# A nanobody against a bacterial HMA domain

The surface this nanobody covers is a polar patch of strands and loops, dotted with acidic and basic side chains, on an HMA domain-containing protein from a Flavobacteriales bacterium.

Target: MKSILITLLAVFTFSLAQAQEKSDKKISESTFHVDGVCKMCKKRIEDAALRISGVKLAEWNKSTKELRVIYKNTKTTEEEIQKAVSNRGHSTEKHEADTSAYKQLPNCCKYKDGVDTH

Starting nanobody: QVQLQESGGGLVQAGGSLTLSCAVSGLPLSDAVIGWFRQAPGKEREFVAAIRWASGRTYYTDSVKGRFTISRDNAKNTVFLQMNSLKPEDTAVYYCAALRGGNAGALYNPDKYDYWGQGTQVTVSS

Computed backbone of the complex, before any changes:
Amino acid sequence: MKSILITLLAVFTFSLAQAQEKSDKKISESTFHVDGVCKMCKKRIEDAALRISGVKLAEWNKSTKELRVIYKNTKTTEEEIQKAVSNRGHSTEKHEADTSAYKQLPNCCKYKDGVDTH
Amino acid sequence: QVQLQESGGGLVQAGGSLTLSCAVSGLPLSDAVIGWFRQAPGKEREFVAAIRWASGRTYYTDSVKGRFTISRDNAKNTVFLQMNSLKPEDTAVYYCAALRGGNAGALYNPDKYDYWGQGTQVTVSS
Repeated sequence: MKSILITLLAVFTFSLAQAQEKSDKKISESTFHVDGVCKMCKKRIEDAALRISGVKLAEWNKSTKELRVIYKNTKTTEEEIQKAVSNRGHSTEKHEADTSAYKQLPNCCKYKDGVDTH
Repeated sequence: QVQLQESGGGLVQAGGSLTLSCAVSGLPLSDAVIGWFRQAPGKEREFVAAIRWASGRTYYTDSVKGRFTISRDNAKNTVFLQMNSLKPEDTAVYYCAALRGGNAGALYNPDKYDYWGQGTQVTVSS
């Protein structure tokens, strides 16, 4: 009886350690710089990220200028998310904003021109 | 009327430390990147370090990583470059510069910066 209990405890603790190391590697979280100034920028940036298949969460912080994303890494990459946001006129850490998209931004969103944040 | 004013340069022995300051006025800082560049005699201006004002995220050239620290004081609109373990090859005129936004590649490129200070001499003797 004592030897069986010790064996069961060792197997149980080993299984718990393996379960902790099996955290879902298919889900990634990233935080990266995204230029922007206003609530309209927040909505545009987050919408651009959320439209990508596999993106589960996108939260842009106006005060820090950082976008936090949670995504299925089997469906997309941080690189693809950054590209999609930059194509909407908002430079990211790795990608300069598409020039045409930037020029089409509302005036309150033209961060390169020194507008106030709202 | 954007002004960048460097201070804190001087002469120091190898292994010593200096702190450079860059006071910024006339520029809204929420979108700004403030960078430090240096130019040794006969050489091109090269990137040293940068900070994104809003996030505090920092960037360094490889040769200064672990020795230099860039930081900011929000209340004073001032950026600092703490330079430790100085080497003779760190001898240069140090410039602060400002850029509005941009990707990481833009931060490293002096041609992308719109505003420049006058520079402060740092001399490291052996």

Numbering is sequential along each chain. Structures and binding changes are computed, reflecting a model's assessment of each variant's interface rather than any measurement. Each trial is compared with the reference, the best design up to that point.

## CDR1 and CDR2 beside K65 and E66

Trial 1, D31N in CDR1, is predicted to be beneficial and becomes the reference. The aspartate forms a salt bridge with target K65. Asparagine still rests against that lysine and hydrogen-bonds to the target's G36 backbone, while binder P28 settles against target D116. An amide can donate hydrogen bonds as well as accept them, which may matter more here than charge.

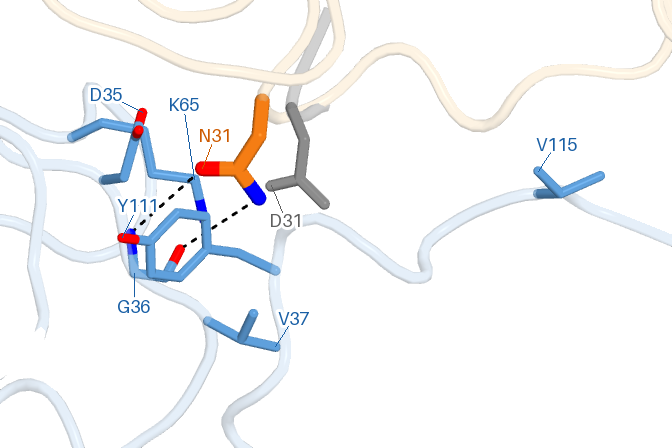
D31N near target G36 and K65, with the old side chain gray, the new one orange and target residues blue. These views use one predicted model apiece and draw its polar contacts as dashes; the description keeps to bonds found in a majority of the models.

Trial 2, R57S in CDR2, is less likely to bind, by the model. Arginine reaches target E66 to form a salt bridge, whereas the short, neutral serine only grazes it. A new contact between binder N31 and target Y111 apparently cannot compensate, so R57 stays.

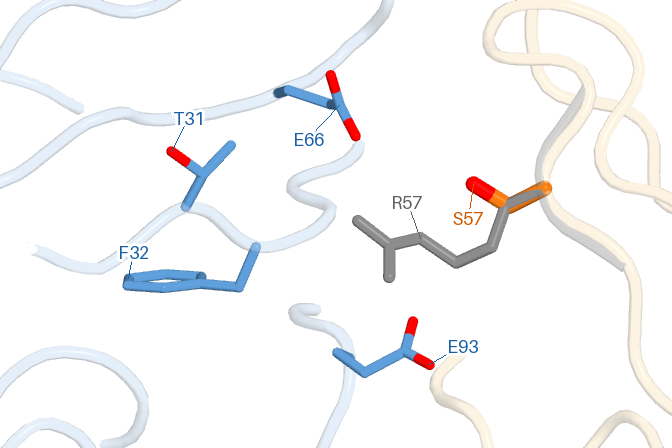
R57S with target E66 and E93.

Trial 3, A54P/S55R/A104N, is predicted to be strongly deleterious and is dropped. In the reference, A54 lies against target T64 and K65, S55 against E66, and CDR3's A104 against E93. The model cannot place the variant reliably, and no single swap can be blamed.

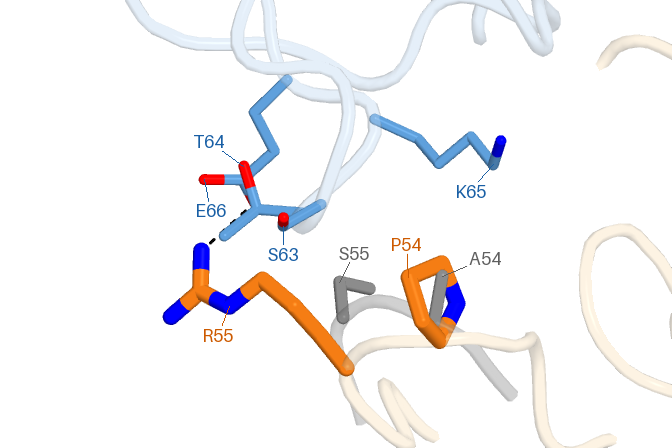
A54P and S55R beside target T64, K65 and E66.

## The E93–E96 loop and neighbouring strands

Trial 4, R100K/N103S/A106R in CDR3, is more likely to bind, by the model, and takes over as the reference. K100 preserves the arginine's hydrogen bond to the target's K112 backbone. S103 gives up the asparagine's contact with target K94 but stays against H95, keeps the backbone bond to E96 and adds a side-chain bond to it. R106 forms a salt bridge with E96, where alanine makes no lasting contact.

Binder N31 loses its G36 bond along the way. Better engagement of E96 plausibly explains the gain, though the swaps cannot be credited separately.

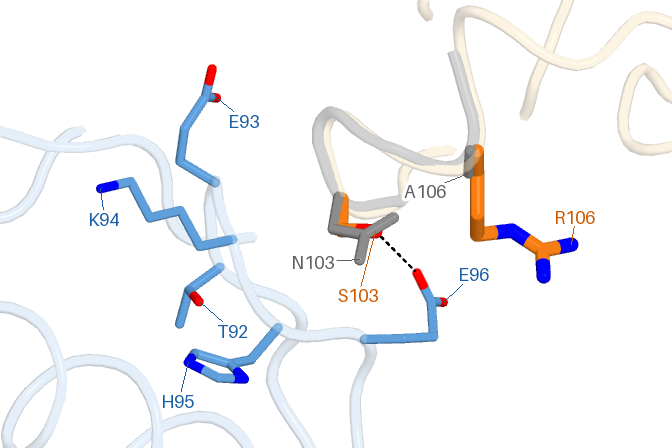
N103S and A106R along target E93 to E96.

Trial 5, R52S in CDR2, is predicted to be highly deleterious, so R52 remains. The arginine lies against target H33, hydrogen-bonds to it and forms a salt bridge with E93. With serine, no dependable binding arrangement emerges, suggesting that this long, charged side chain anchors the interface.

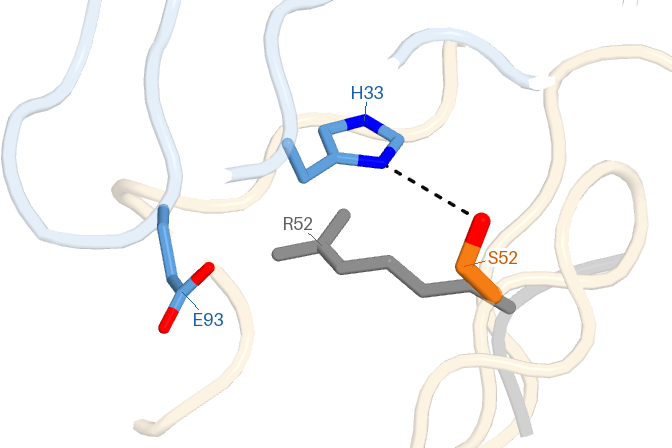
R52S with target H33 and E93.

Trial 6, A54Y, makes binding less likely in the model and is set aside. Tyrosine touches target T64 and K65 just as alanine does. Elsewhere, binder N31 regains its G36 bond while binder S30 loses a hydrogen bond to target T117. The ring may shift the binder without finding a new partner.

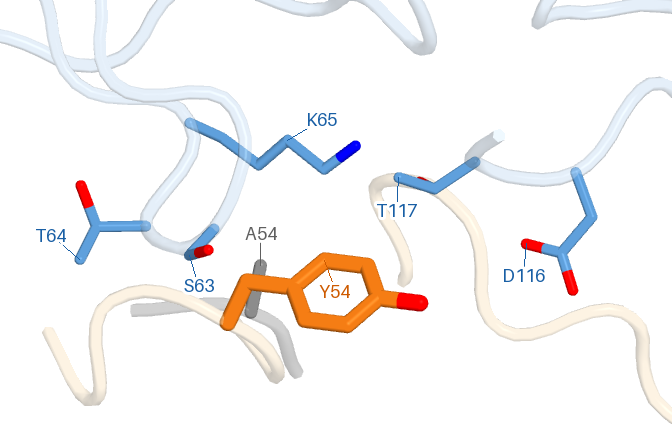
A54Y beside target T64 and K65.

For trial 7, R57H, the prediction is deleterious, and the reference stands. The salt bridge to target E66 disappears and histidine holds no steady partner, although binder S103 picks up target K94. Histidine is shorter than arginine and mostly neutral, so, as with serine, reach and charge seem to be missing.

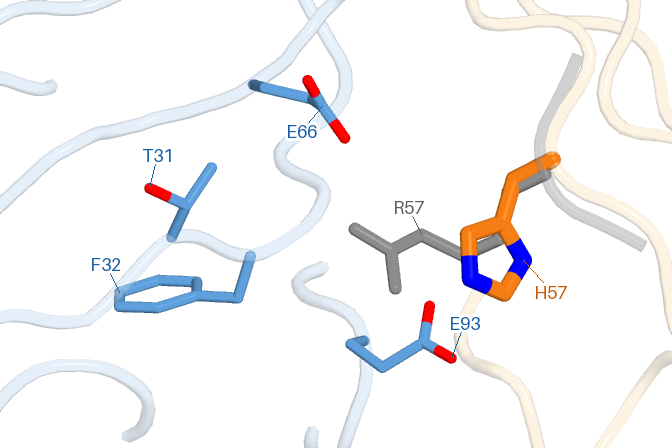
R57H with target E66 and E93.

Trial 8, S103F, is far less likely to bind, by the model, and is discarded. Phenylalanine spreads across target K94, H95 and E96, but serine's backbone and side-chain hydrogen bonds to E96 vanish, as does binder S30's bond to the T117 backbone. Broader contact appears to be a poor trade for those polar links.

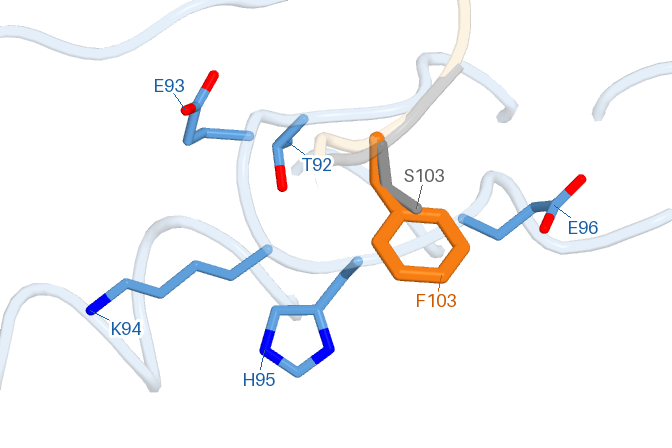
S103F against target K94, H95 and E96.

Trial 9, A104N alone, is predicted to be deleterious and is not kept. Asparagine retains alanine's contact and backbone-to-backbone hydrogen bond with target E93. However, binder R52 loses its salt bridge to E93, and binder Y59 loses both its hydrogen bond and its contact there. The amide may disturb this cluster, and CDR1's added contacts with target G114 and G36 do not offset the loss.

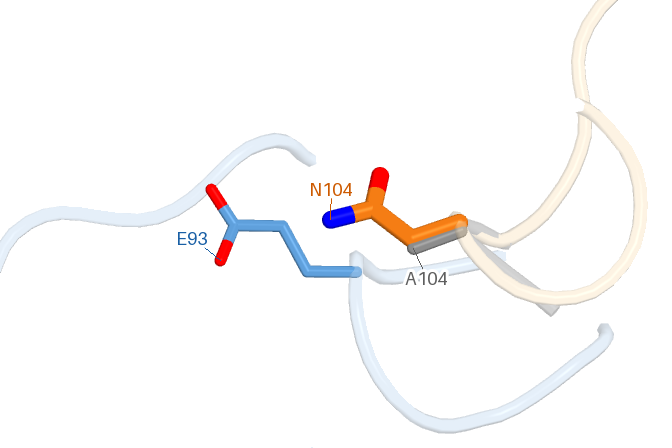
A104N next to target E93.

## The D35 loop and the target's C-terminal tail

With trial 10, G101N in CDR3, modelled binding becomes less likely, so glycine stays. Either residue only brushes target D35. Binder S103 gains contacts with target H33, D35 and S91, while binder P28 and S30 lose their hold on D116 and the T117 backbone. Replacing a flexible glycine may reshape CDR3 and tilt CDR1 away from the tail.

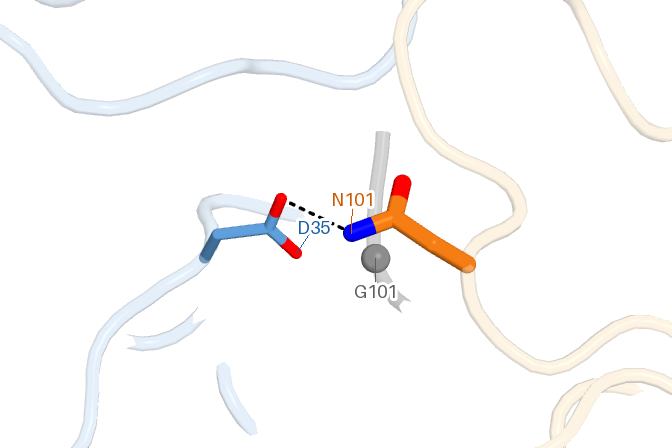
G101N near target D35.

Trial 11, N31K, is predicted to be strongly deleterious and is abandoned. In this reference, asparagine sits only loosely among target D35, G36, V37, K65 and Y111, yet the lysine variant has no convincing placement. Crowding or repulsion from K65 could be responsible, but the contacts do not settle it.

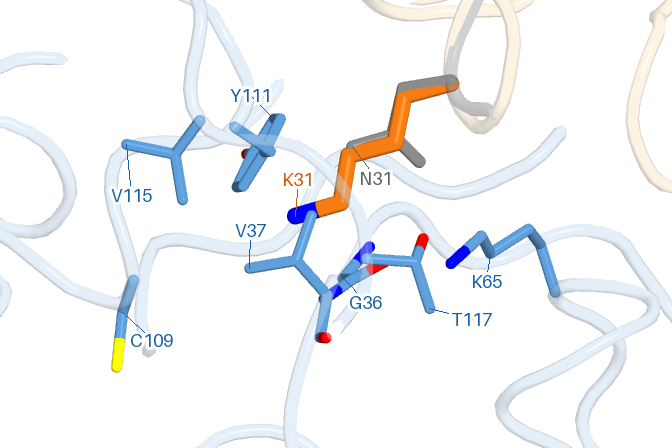
N31K laid onto the earlier design's pose, near target G36, V37, K65 and Y111.

Trial 12, S30D in CDR1, is less likely to bind, by the model, leaving the reference unchanged. Serine hydrogen-bonds to target D116 and T117, including the T117 backbone. Aspartate loses these bonds and merely skims K65, and binder P28 leaves D116, although N31 recovers its G36 bond. A carboxylate probably suits acidic D116 poorly compared with a hydroxyl that can donate to it.

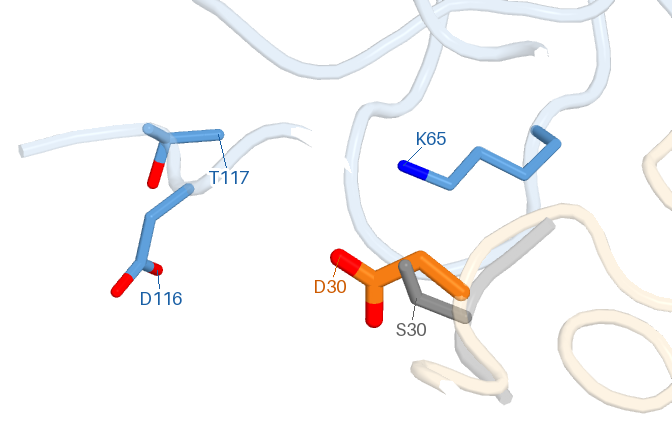
S30D with target K65, D116 and T117.

The prediction for trial 13, G102R in CDR3, is severely deleterious, and glycine is retained. Its backbone hydrogen-bonds to target D35. Arginine might look a natural partner for that acid, but the model finds no credible complex. This close backbone approach may leave no room for a large side chain.

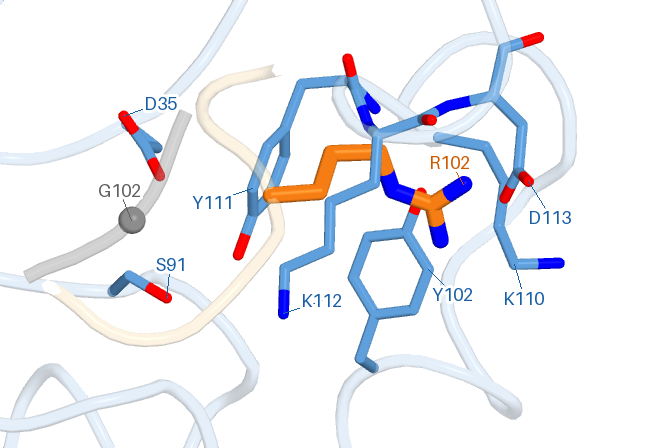
G102R laid onto the earlier design's pose, near target D35, S91, Y111 and K112.

Trial 14, R52S/A54H/G101Y, is much less likely to bind, by the model, and is dropped. It removes the arginine that holds target H33 and E93, and adds rings at positions beside T64, K65 and D35. Its placement is unreliable. R52S alone does the same, so little can be learned about the other swaps.

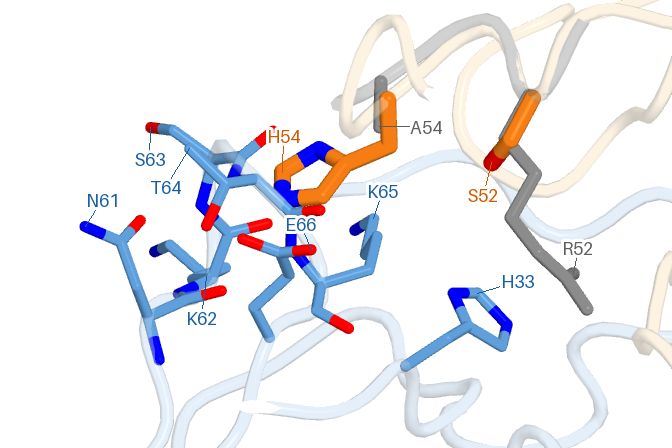
R52S and A54H laid onto the earlier design's pose, near target H33, T64 and K65.

## Side chains around E93 and D35

Trial 15, A104L, is predicted to be beneficial and is adopted as the reference. Leucine keeps alanine's backbone bond and contact with target E93, and binder S103 now also rests against E96. Unlike the similarly sized asparagine, it spares the R52 and Y59 links to E93. A nonpolar side chain may fit along the glutamate's carbon stem without disturbing its polar partners, though the contacts change too little to confirm this.

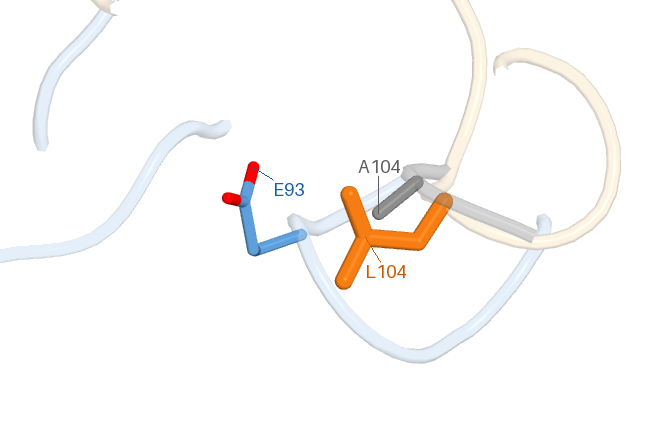
A104L next to target E93.

Trial 16, N31D, makes binding far less likely in the model, so N31 stays. In this reference asparagine hydrogen-bonds to target D35. The restored aspartate only brushes V37, K65 and Y111, without recovering its original salt bridge, and binder K100 loses its bond to the target's K112 backbone. Repulsion from D35 may contribute. With lysine also disfavored, a neutral amide seems the best fit tried.

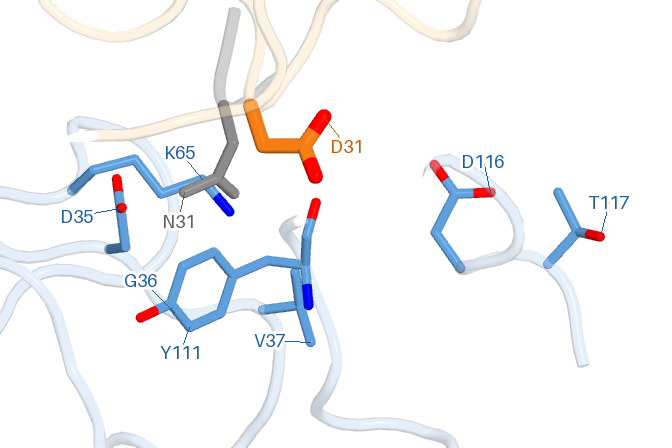
N31D among target D35, V37, K65 and Y111.

Trial 17, Y59F in CDR2, is predicted to be strongly deleterious and is not carried forward. Removing the hydroxyl removes the hydrogen bond to target E93, and the ring loses most of its contact. Binder R57 switches its salt bridge from target E66 to E93, and binder S103 no longer rests against E96. The hydroxyl seems to organize the surrounding interactions.

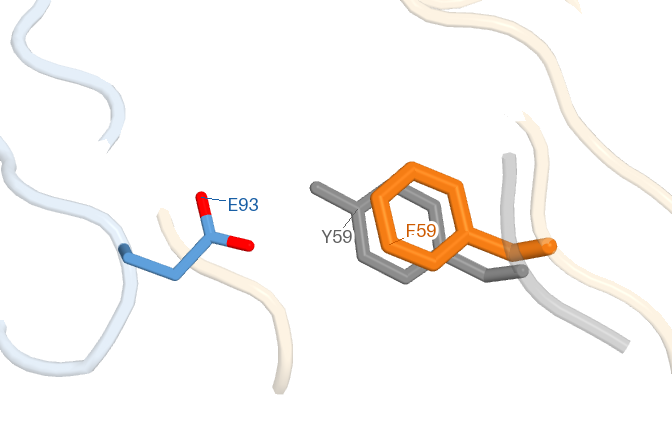
Y59F next to target E93.

## The whole interface

The best design comes from trial 15 and carries D31N/R100K/N103S/A104L/A106R. By the model it is far more likely to bind than the starting nanobody, though its interface is predicted with only moderate confidence.

Final nanobody: QVQLQESGGGLVQAGGSLTLSCAVSGLPLSNAVIGWFRQAPGKEREFVAAIRWASGRTYYTDSVKGRFTISRDNAKNTVFLQMNSLKPEDTAVYYCAALKGGSLGRLYNPDKYDYWGQGTQVTVSS

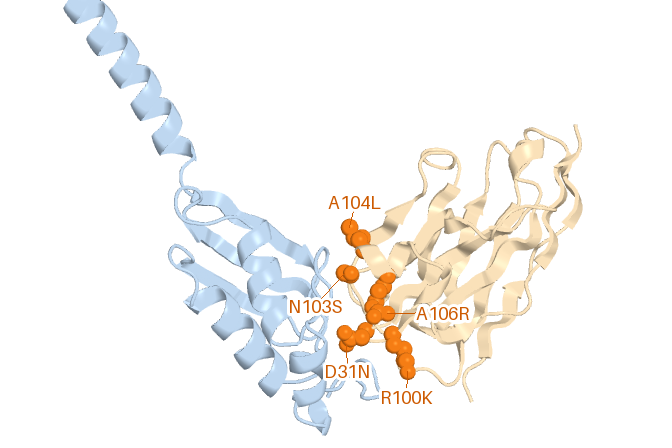
The final complex, with the target pale blue, the binder pale orange and side chains that differ from the start as orange spheres.

The predictions favor a binder that surrounds the target's acidic residues with well-placed donors and positive charges. Target E93 is the hub, held by R52, which also grips H33, by the Y59 hydroxyl and by the backbone of position 104, where nonpolar leucine does best. Target E66 prefers the long, charged R57. Target E96 is met by small, polar S103 and by R106, which arrive together with K100 and sit in a design that places R106 near the like-charged target K112.

Toward target D35 and the tail, the predictions favor a neutral amide at binder position 31, a hydroxyl at 30 and glycines at 101 and 102. They argue against charge at 31, an acid at 30, an amide at 104, aromatic bulk at 54 or 103, and any swap that strips R52, R57 or Y59 of its polar tip.